# Fitting an antibody Fv to a carrier domain

An arginine in a target loop is the most distinctive residue of this site, and in the starting model both antibody chains hydrogen-bonded to it. The target is a carrier domain-containing protein from Alphaproteobacteria. All structures here were predicted, and all outcomes were computed from their interfaces rather than measured.

Target: MPLTSTALIHYLHDDLNIDQEIAPETELFSSGMLDSVAMTNIIMYLEETAGIVVRPADVTLENFDTVKAIVDYAHAGA

Starting Fv: VH: QVQLVQSGAEVKKPGSSVKVSCKASGYTFTNYQINWVRQAPGQGLEYLGIINTKYGGTNYNEKFKGRVTITADKSTSTAYMELSSLRSEDTAVYYCARTLLKGYSGKDAFDVWGQGTMVTVSS VL: DVVMTQSPLSLPVTLGQPASISCRSSQSLYNQWRGYSLYWFQQRPGQSPRRLIYQVSNRSSGVPDRFSGSGSGTDFTLKISRVEAEDVGVYYCMQGFQRPTTFGQGTKLEIK

The two are predicted to dock like this:
Amino acid sequence: MPLTSTALIHYLHDDLNIDQEIAPETELFSSGMLDSVAMTNIIMYLEETAGIVVRPADVTLENFDTVKAIVDYAHAGA
Amino acid sequence: QVQLVQSGAEVKKPGSSVKVSCKASGYTFTNYQINWVRQAPGQGLEYLGIINTKYGGTNYNEKFKGRVTITADKSTSTAYMELSSLRSEDTAVYYCARTLLKGYSGKDAFDVWGQGTMVTVSS
Amino acid sequence: DVVMTQSPLSLPVTLGQPASISCRSSQSLYNQWRGYSLYWFQQRPGQSPRRLIYQVSNRSSGVPDRFSGSGSGTDFTLKISRVEAEDVGVYYCMQGFQRPTTFGQGTKLEIK
């Protein structure tokens, strides 16, 4: 099940109720847009929909601060 | 009650393969990942890998370099670990243990273990 | 790999006395969103491992309150306030922070 930027952006809007405009390069956590609750939900989303295993060491801004980075991380872990 | 029941002891020759089963009961199988860990006689614990039972994604300890394959059968709530090209140093008790999805930092990591399966590799 | 180093490896203790086991990791086990991924297990003779402590200091269900965990960064401790005969076995720390999951060498607790 390949995760797409479009699917993740829809998830952020629809399930996490983020009203702000999100592009694949939008900074999510470093900007303060999302918080630790959102991080937990995104990790759950990845494990439940993309079927990967997310280790705490991988939960970094490099991997999670943009939609593009999250999608790339999920594809590399599949 | 929640339990993981493993298949029985096996005696194998070098170069062959072994497949150990781990049957879950008392909980929703697809809500938990299944880990595999082994323990050589008189020695400590060594991690083999994990499977996401809902979608089948796996993560392996690279020490085993493609010799380990972990699978799951949702219809029977059973996880399997297969180790190929067996060597005498693979003689160990093999355990399965569950971890809740999102669980490596939570209260449900490695909370229930199987009883263990002795695998003896000898000529 | 994250190396988990336990000390002591052998721990003879008099019944009713306290015991303390140290575990040190080769790198921090802390993530600002996930917390610490540090666990303690007990393996009684002839049995499967049993989880005692998760996330440094939280006791698993059914674990007596004489067991406690503490620590931060790379240094962690398991304490038993009053050792009982049923506590005999091998104790392991484990990190789930980074793959592969790794365990300490084990500490064998014996009644002297």

Numbering is sequential along each chain. Binder residues are labelled VH or VL, and all others belong to the target. The baseline is the best design at the time of each trial.

## CDR-L1, CDR-L3 and CDR-H2

Trial 1 changed VL Asn31 to Glu. The asparagine had hydrogen-bonded to the backbone of Pro56 and Val59. Compared with the baseline, the variant showed a large loss of predicted affinity and had no reliable pose. Glutamate is longer and lacks an amide donor, so it probably could not replace those bonds.

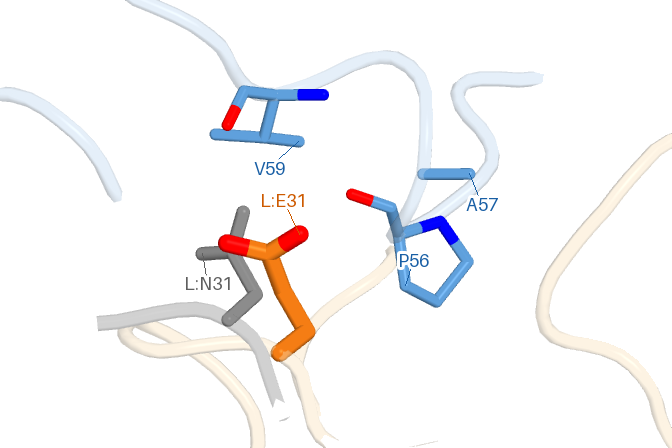
VL Asn31 to Glu, with the old side chain gray, the new one orange, and target Pro56, Ala57 and Val59 blue. Throughout, dashed lines are the polar contacts of just the one model drawn; the description keeps to bonds found in a majority of the models.

Trial 2 paired VH Lys54 to Leu, at a position without steady contacts, with VL Phe97 to Tyr, which lay against Pro56 and Ala57. The pair worsened predicted binding. Leucine grazed Glu48 and tyrosine kept the old contacts, but VL Arg34 lost Val59 and VL Gly96 lost its bond to Arg55, suggesting that the loops had shifted.

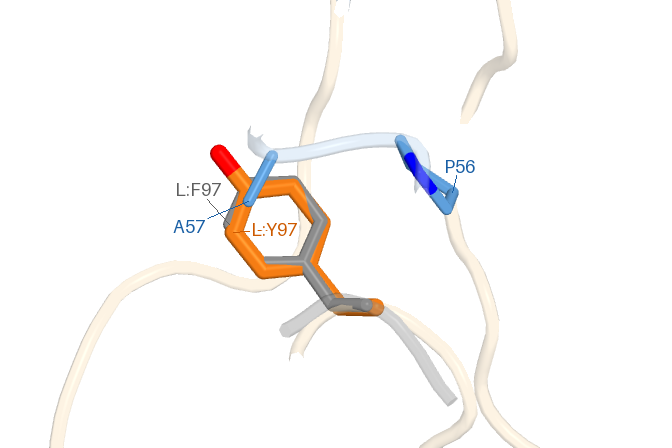
VL Phe97 to Tyr beside target Pro56 and Ala57.

Trial 3 changed VH Ile50 to Phe and VH Tyr55 to His. Isoleucine had touched Val53, while tyrosine met Gly51 and bonded to the Glu48 backbone. With both in place, modelled binding was far weaker. No dependable pose emerged to show which mutation was responsible.

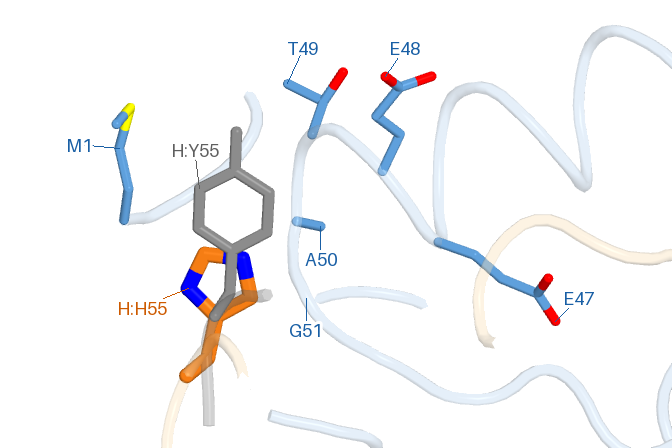
VH Tyr55 to His near target Glu47 through Gly51.

Trial 4 combined VL Trp33 to Tyr with VL Pro100 to Phe. Tryptophan had covered Ser36, Met39, Val59 and Leu61, whereas proline had no stable contact. Predicted affinity was greatly diminished, and the pose was uncertain. A smaller ring may have covered too little, or losing proline may have reshaped CDR-L3.

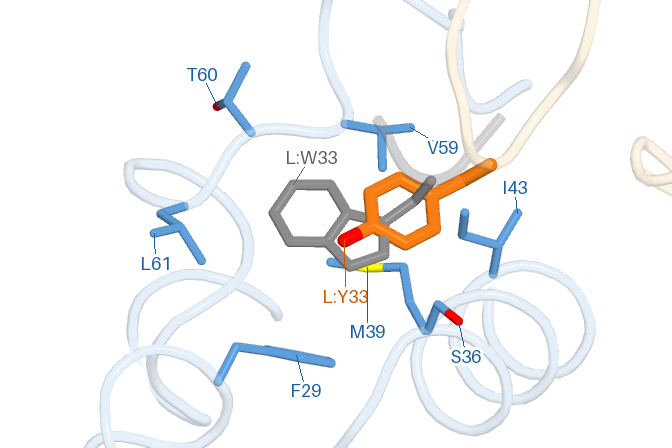
VL Trp33 to Tyr among target Ser36, Met39, Val59 and Leu61.

Trial 5 changed VL Trp33 to Met on that same patch and VL Phe97 to Trp beside Pro56 and Ala57. Binding was expected to decrease sharply, and the Fv could not be placed reliably. Losing a broad ring at one site and adding bulk at the other were both plausible causes.

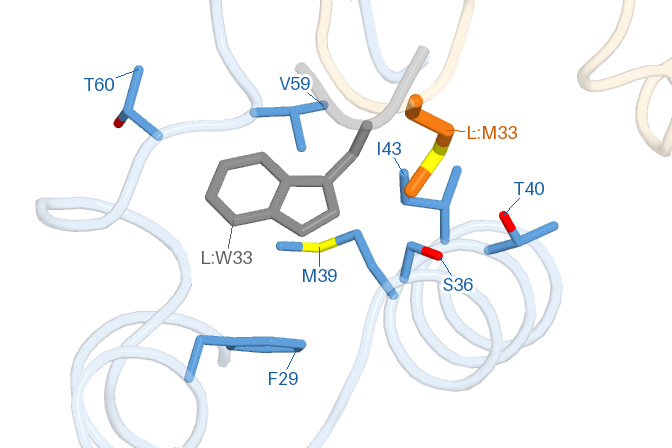
VL Trp33 to Met, laid onto the baseline pose, near target Ser36, Met39 and Val59.

Trial 6 took VH Tyr55 to Asp, next to Glu48 and Gly51, and VL Trp33 to Asn, on the Met39 patch. This binder was predicted to underperform the baseline badly, with no trustworthy pose. Aspartate might have repelled Glu48, and asparagine offers little to a mostly nonpolar surface.

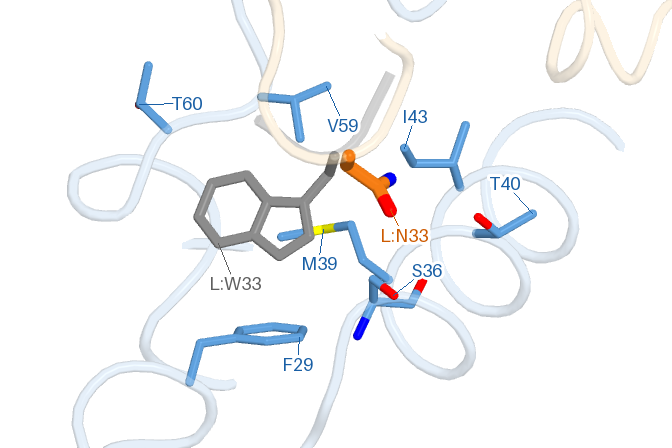
VL Trp33 to Asn, laid onto the baseline pose, near target Phe29, Met39 and Val59.

Trial 7 changed VH Asn52 to Ser and VL Arg34 to Pro. Asparagine had bonded to the Glu47 backbone and touched Gly51, and arginine had rested on Ile43, Pro56 and Val59. Against the baseline, computed affinity fell steeply and the pose was unresolved. Serine may have been too short, or proline may have distorted CDR-L1.

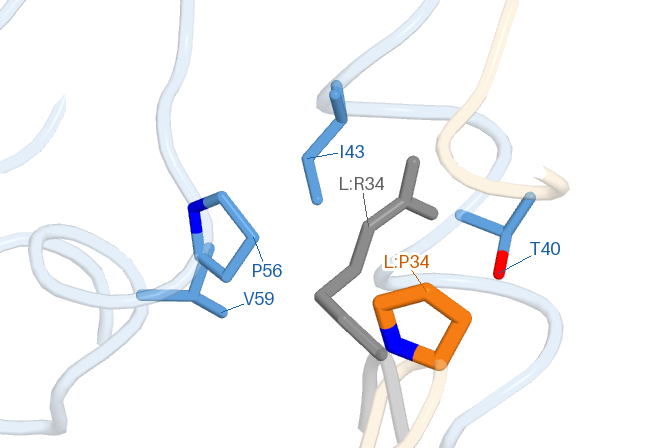
VL Arg34 to Pro with target Thr40, Ile43, Pro56 and Val59.

Trial 8 joined VL Trp33 to Phe, on the Met39 patch, with VL Gly96 to Tyr, where the backbone had bonded to Arg55. This combination worsened modelled binding. Phenylalanine reached Phe29 but lost Leu61, and tyrosine leaned on Arg55 without the hydrogen bond. Either loss could have mattered.

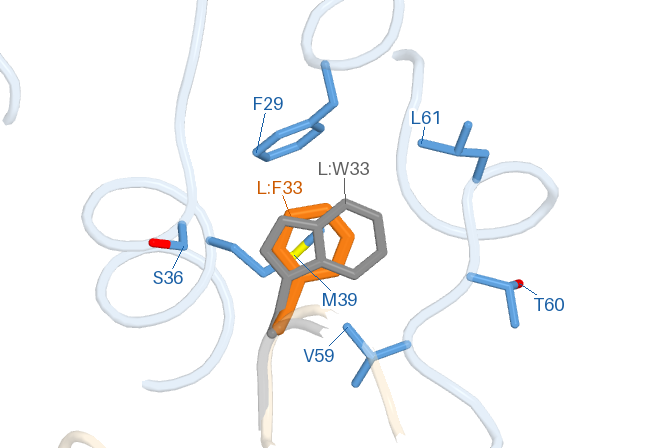
VL Trp33 to Phe among target Phe29, Met39, Val59 and Leu61.

## Around Arg55 and the Glu47 helix

Trial 9, still on the starting design, changed VH Gln33 to Leu and VL Arg99 to Glu. Glutamine had only brushed Glu47 and Val53, and arginine had sat against Arg55. With these mutations, predicted binding was stronger, and both were carried forward. Leucine packed against Val53, and glutamate formed a salt bridge with Arg55. Nonpolar packing and the switch from like to opposite charges could each have helped.

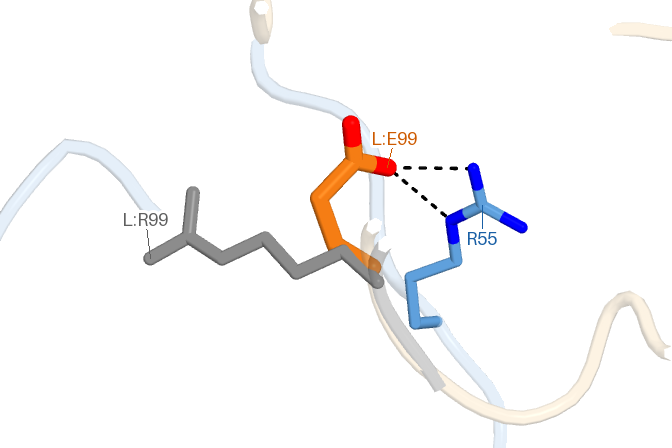
VL Arg99 to Glu beside target Arg55.

Trial 10 changed VH Leu101 to Val, which had contacted Glu47, and VL Asn31 to Gln, at the Pro56 and Val59 backbone bonds. Computed affinity was far below the new baseline, with no credible pose. Glutamine's extra carbon may have misplaced the amide, though the shorter valine could also have contributed.

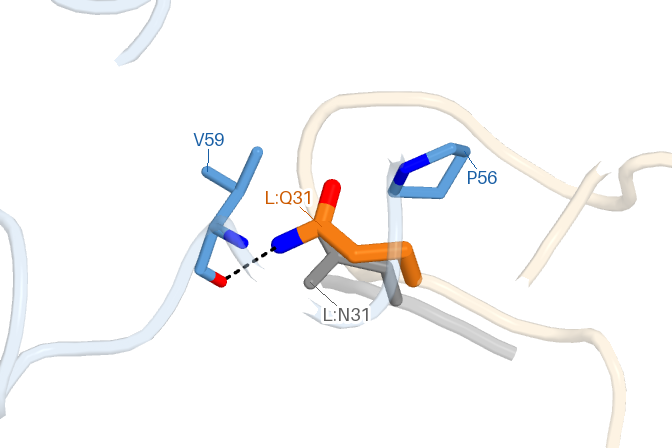
VL Asn31 to Gln beside target Pro56 and Val59.

Trial 11 changed VH Tyr104 to Met, where there had been no lasting contact, and VL Glu99 to Met, at the Arg55 salt bridge. Binding was expected to decrease. VH Met104 skimmed Glu47 and Val54, and VL Met99 hardly reached Arg55. VL Gly96 also lost its Arg55 bond, and VL Gln98 lost Ala57. Removing the charge plausibly loosened CDR-L3, although that mutation was not tested alone.

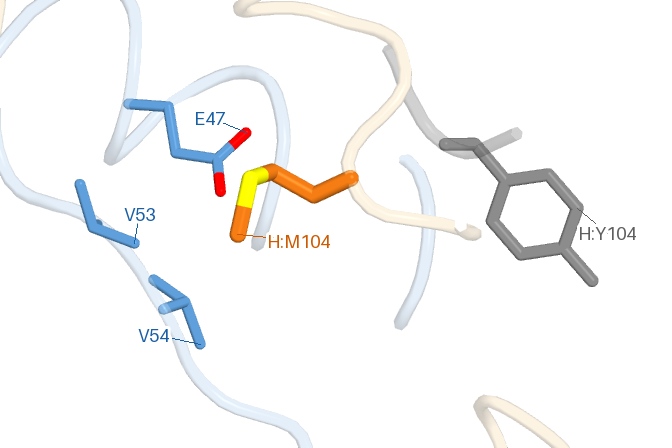
VH Tyr104 to Met, with the old binder laid onto the new pose, near target Glu47, Val53 and Val54.

Trial 12 changed VH Tyr55 to Phe and VH Lys102 to Gly. Tyrosine had bonded to the Glu48 backbone and touched Gly51, while lysine lay on Met44 and formed a salt bridge with Glu48. This variant was predicted to outbind the baseline and replaced it. Phenylalanine contacted Glu48, Thr49 and Gly51, the glycine backbone bonded to Glu47, and VH Tyr104 settled onto Val53. Glycine may have let CDR-H3 fit more closely.

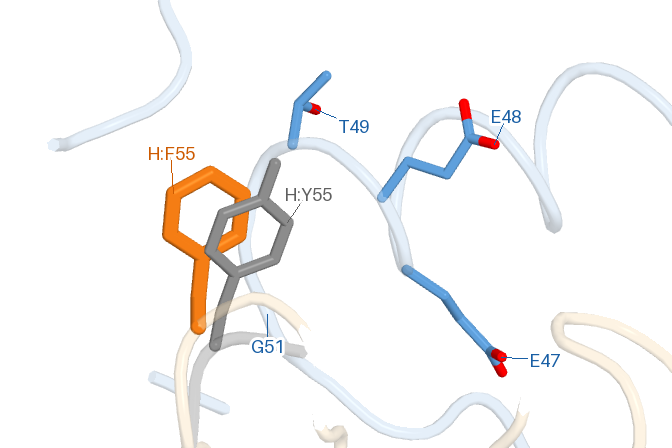
VH Tyr55 to Phe near target Glu47, Glu48, Thr49 and Gly51.

Trial 13 returned VH Phe55 to Tyr, where the ring had touched Glu48, Thr49 and Gly51. Predicted affinity showed essentially no change, so phenylalanine stayed. Tyrosine still met Thr49 and Gly51. The hydroxyl apparently mattered little, which pointed to VH Gly102 as the source of the preceding gain.

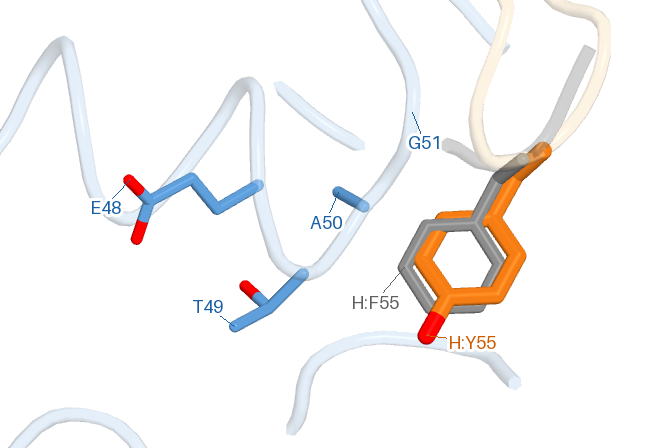
VH Phe55 to Tyr near target Glu48 through Gly51.

## CDR-L1 against Ile43, Pro56 and Val59

Trial 14 changed VL Arg34 to Leu. Arginine had packed against Ile43, Pro56 and Val59 and, in this baseline, hydrogen-bonded to Thr40. The mutation improved predicted binding and was kept. Leucine gave up the bond but retained the packing, and VH Ser105 gained contact with Ile43. This nonpolar patch probably suited a compact, uncharged side chain better.

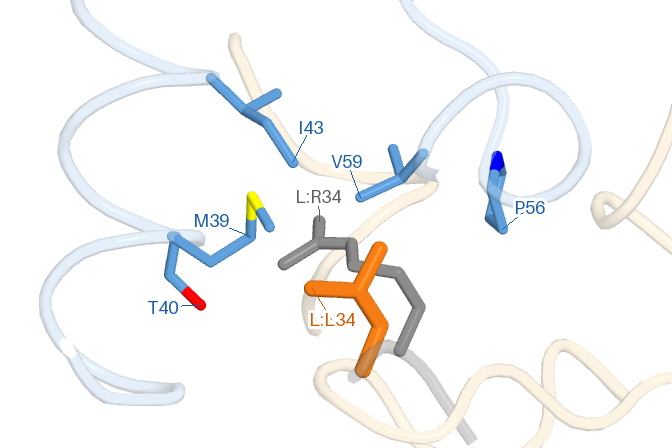
VL Arg34 to Leu with target Thr40, Ile43, Pro56 and Val59.

Trial 15 repeated VL Asn31 to Glu on the updated baseline, where asparagine still bonded to the Pro56 and Val59 backbone. With glutamate in place, modelled binding was weaker. It touched both residues but bonded to neither, and VL Trp33 lost Val59 and Thr60. This suggested that the asparagine also helped position the tryptophan.

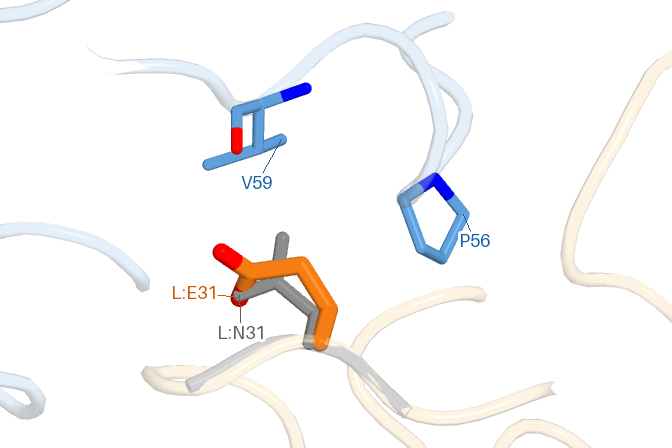
VL Asn31 to Glu beside target Pro56 and Val59.

Trial 16 changed VL Ser37 to Tyr, where serine had made only glancing contact with Pro56. Predicted affinity diminished, so serine stayed. Tyrosine packed against Pro56, and the contacts did not explain the loss.

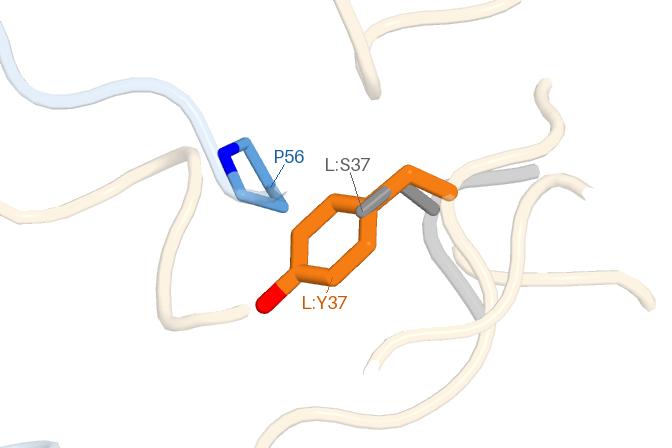
VL Ser37 to Tyr beside target Pro56.

## The interface as a whole

The best design came from trial 14. It carried VH Gln33 to Leu, VH Tyr55 to Phe, VH Lys102 to Gly, VL Arg34 to Leu and VL Arg99 to Glu. Its interface was confidently modelled, and its predicted binding was far better than that of the starting Fv.

Final Fv: VH: QVQLVQSGAEVKKPGSSVKVSCKASGYTFTNYLINWVRQAPGQGLEYLGIINTKFGGTNYNEKFKGRVTITADKSTSTAYMELSSLRSEDTAVYYCARTLLGGYSGKDAFDVWGQGTMVTVSS VL: DVVMTQSPLSLPVTLGQPASISCRSSQSLYNQWLGYSLYWFQQRPGQSPRRLIYQVSNRSSGVPDRFSGSGSGTDFTLKISRVEAEDVGVYYCMQGFQEPTTFGQGTKLEIK

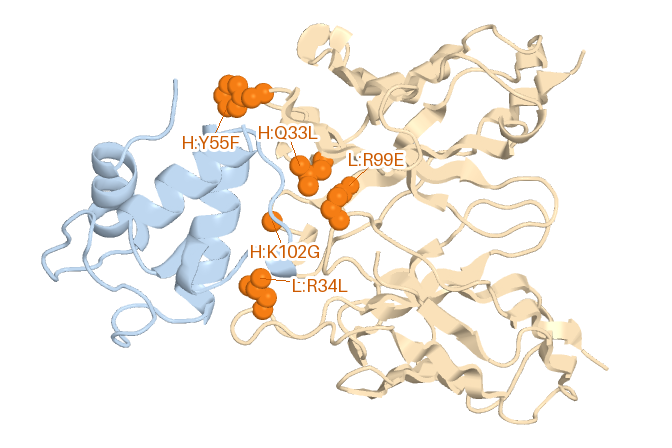
The final complex, with the target pale blue, the binder pale orange, and side chains that differ from the start as orange spheres.

The predictions favored surrounding Arg55 with an acid at VL 99 and hydrogen bonds from VH Tyr47, VL Thr101 and the VL Gly96 backbone. In CDR-L1, they favored a short amide at VL 31, tryptophan at VL 33 and leucine at VL 34, with VL Phe97 nearby on Pro56 and Ala57. Across the site, the preferred design had aliphatic side chains at VH 33 and VH 50 against Val53, VH Asn52 bonding to the target backbone, Phe or Tyr at VH 55, and glycine at VH 102.

They argued against glutamate at VL 31 and tyrosine at VL 37. On the less certain evidence of paired mutations, they also disfavored shrinking VL Trp33, putting proline at VL 34, enlarging VL Gly96 or VL Phe97, and replacing VL Glu99 with a neutral methionine.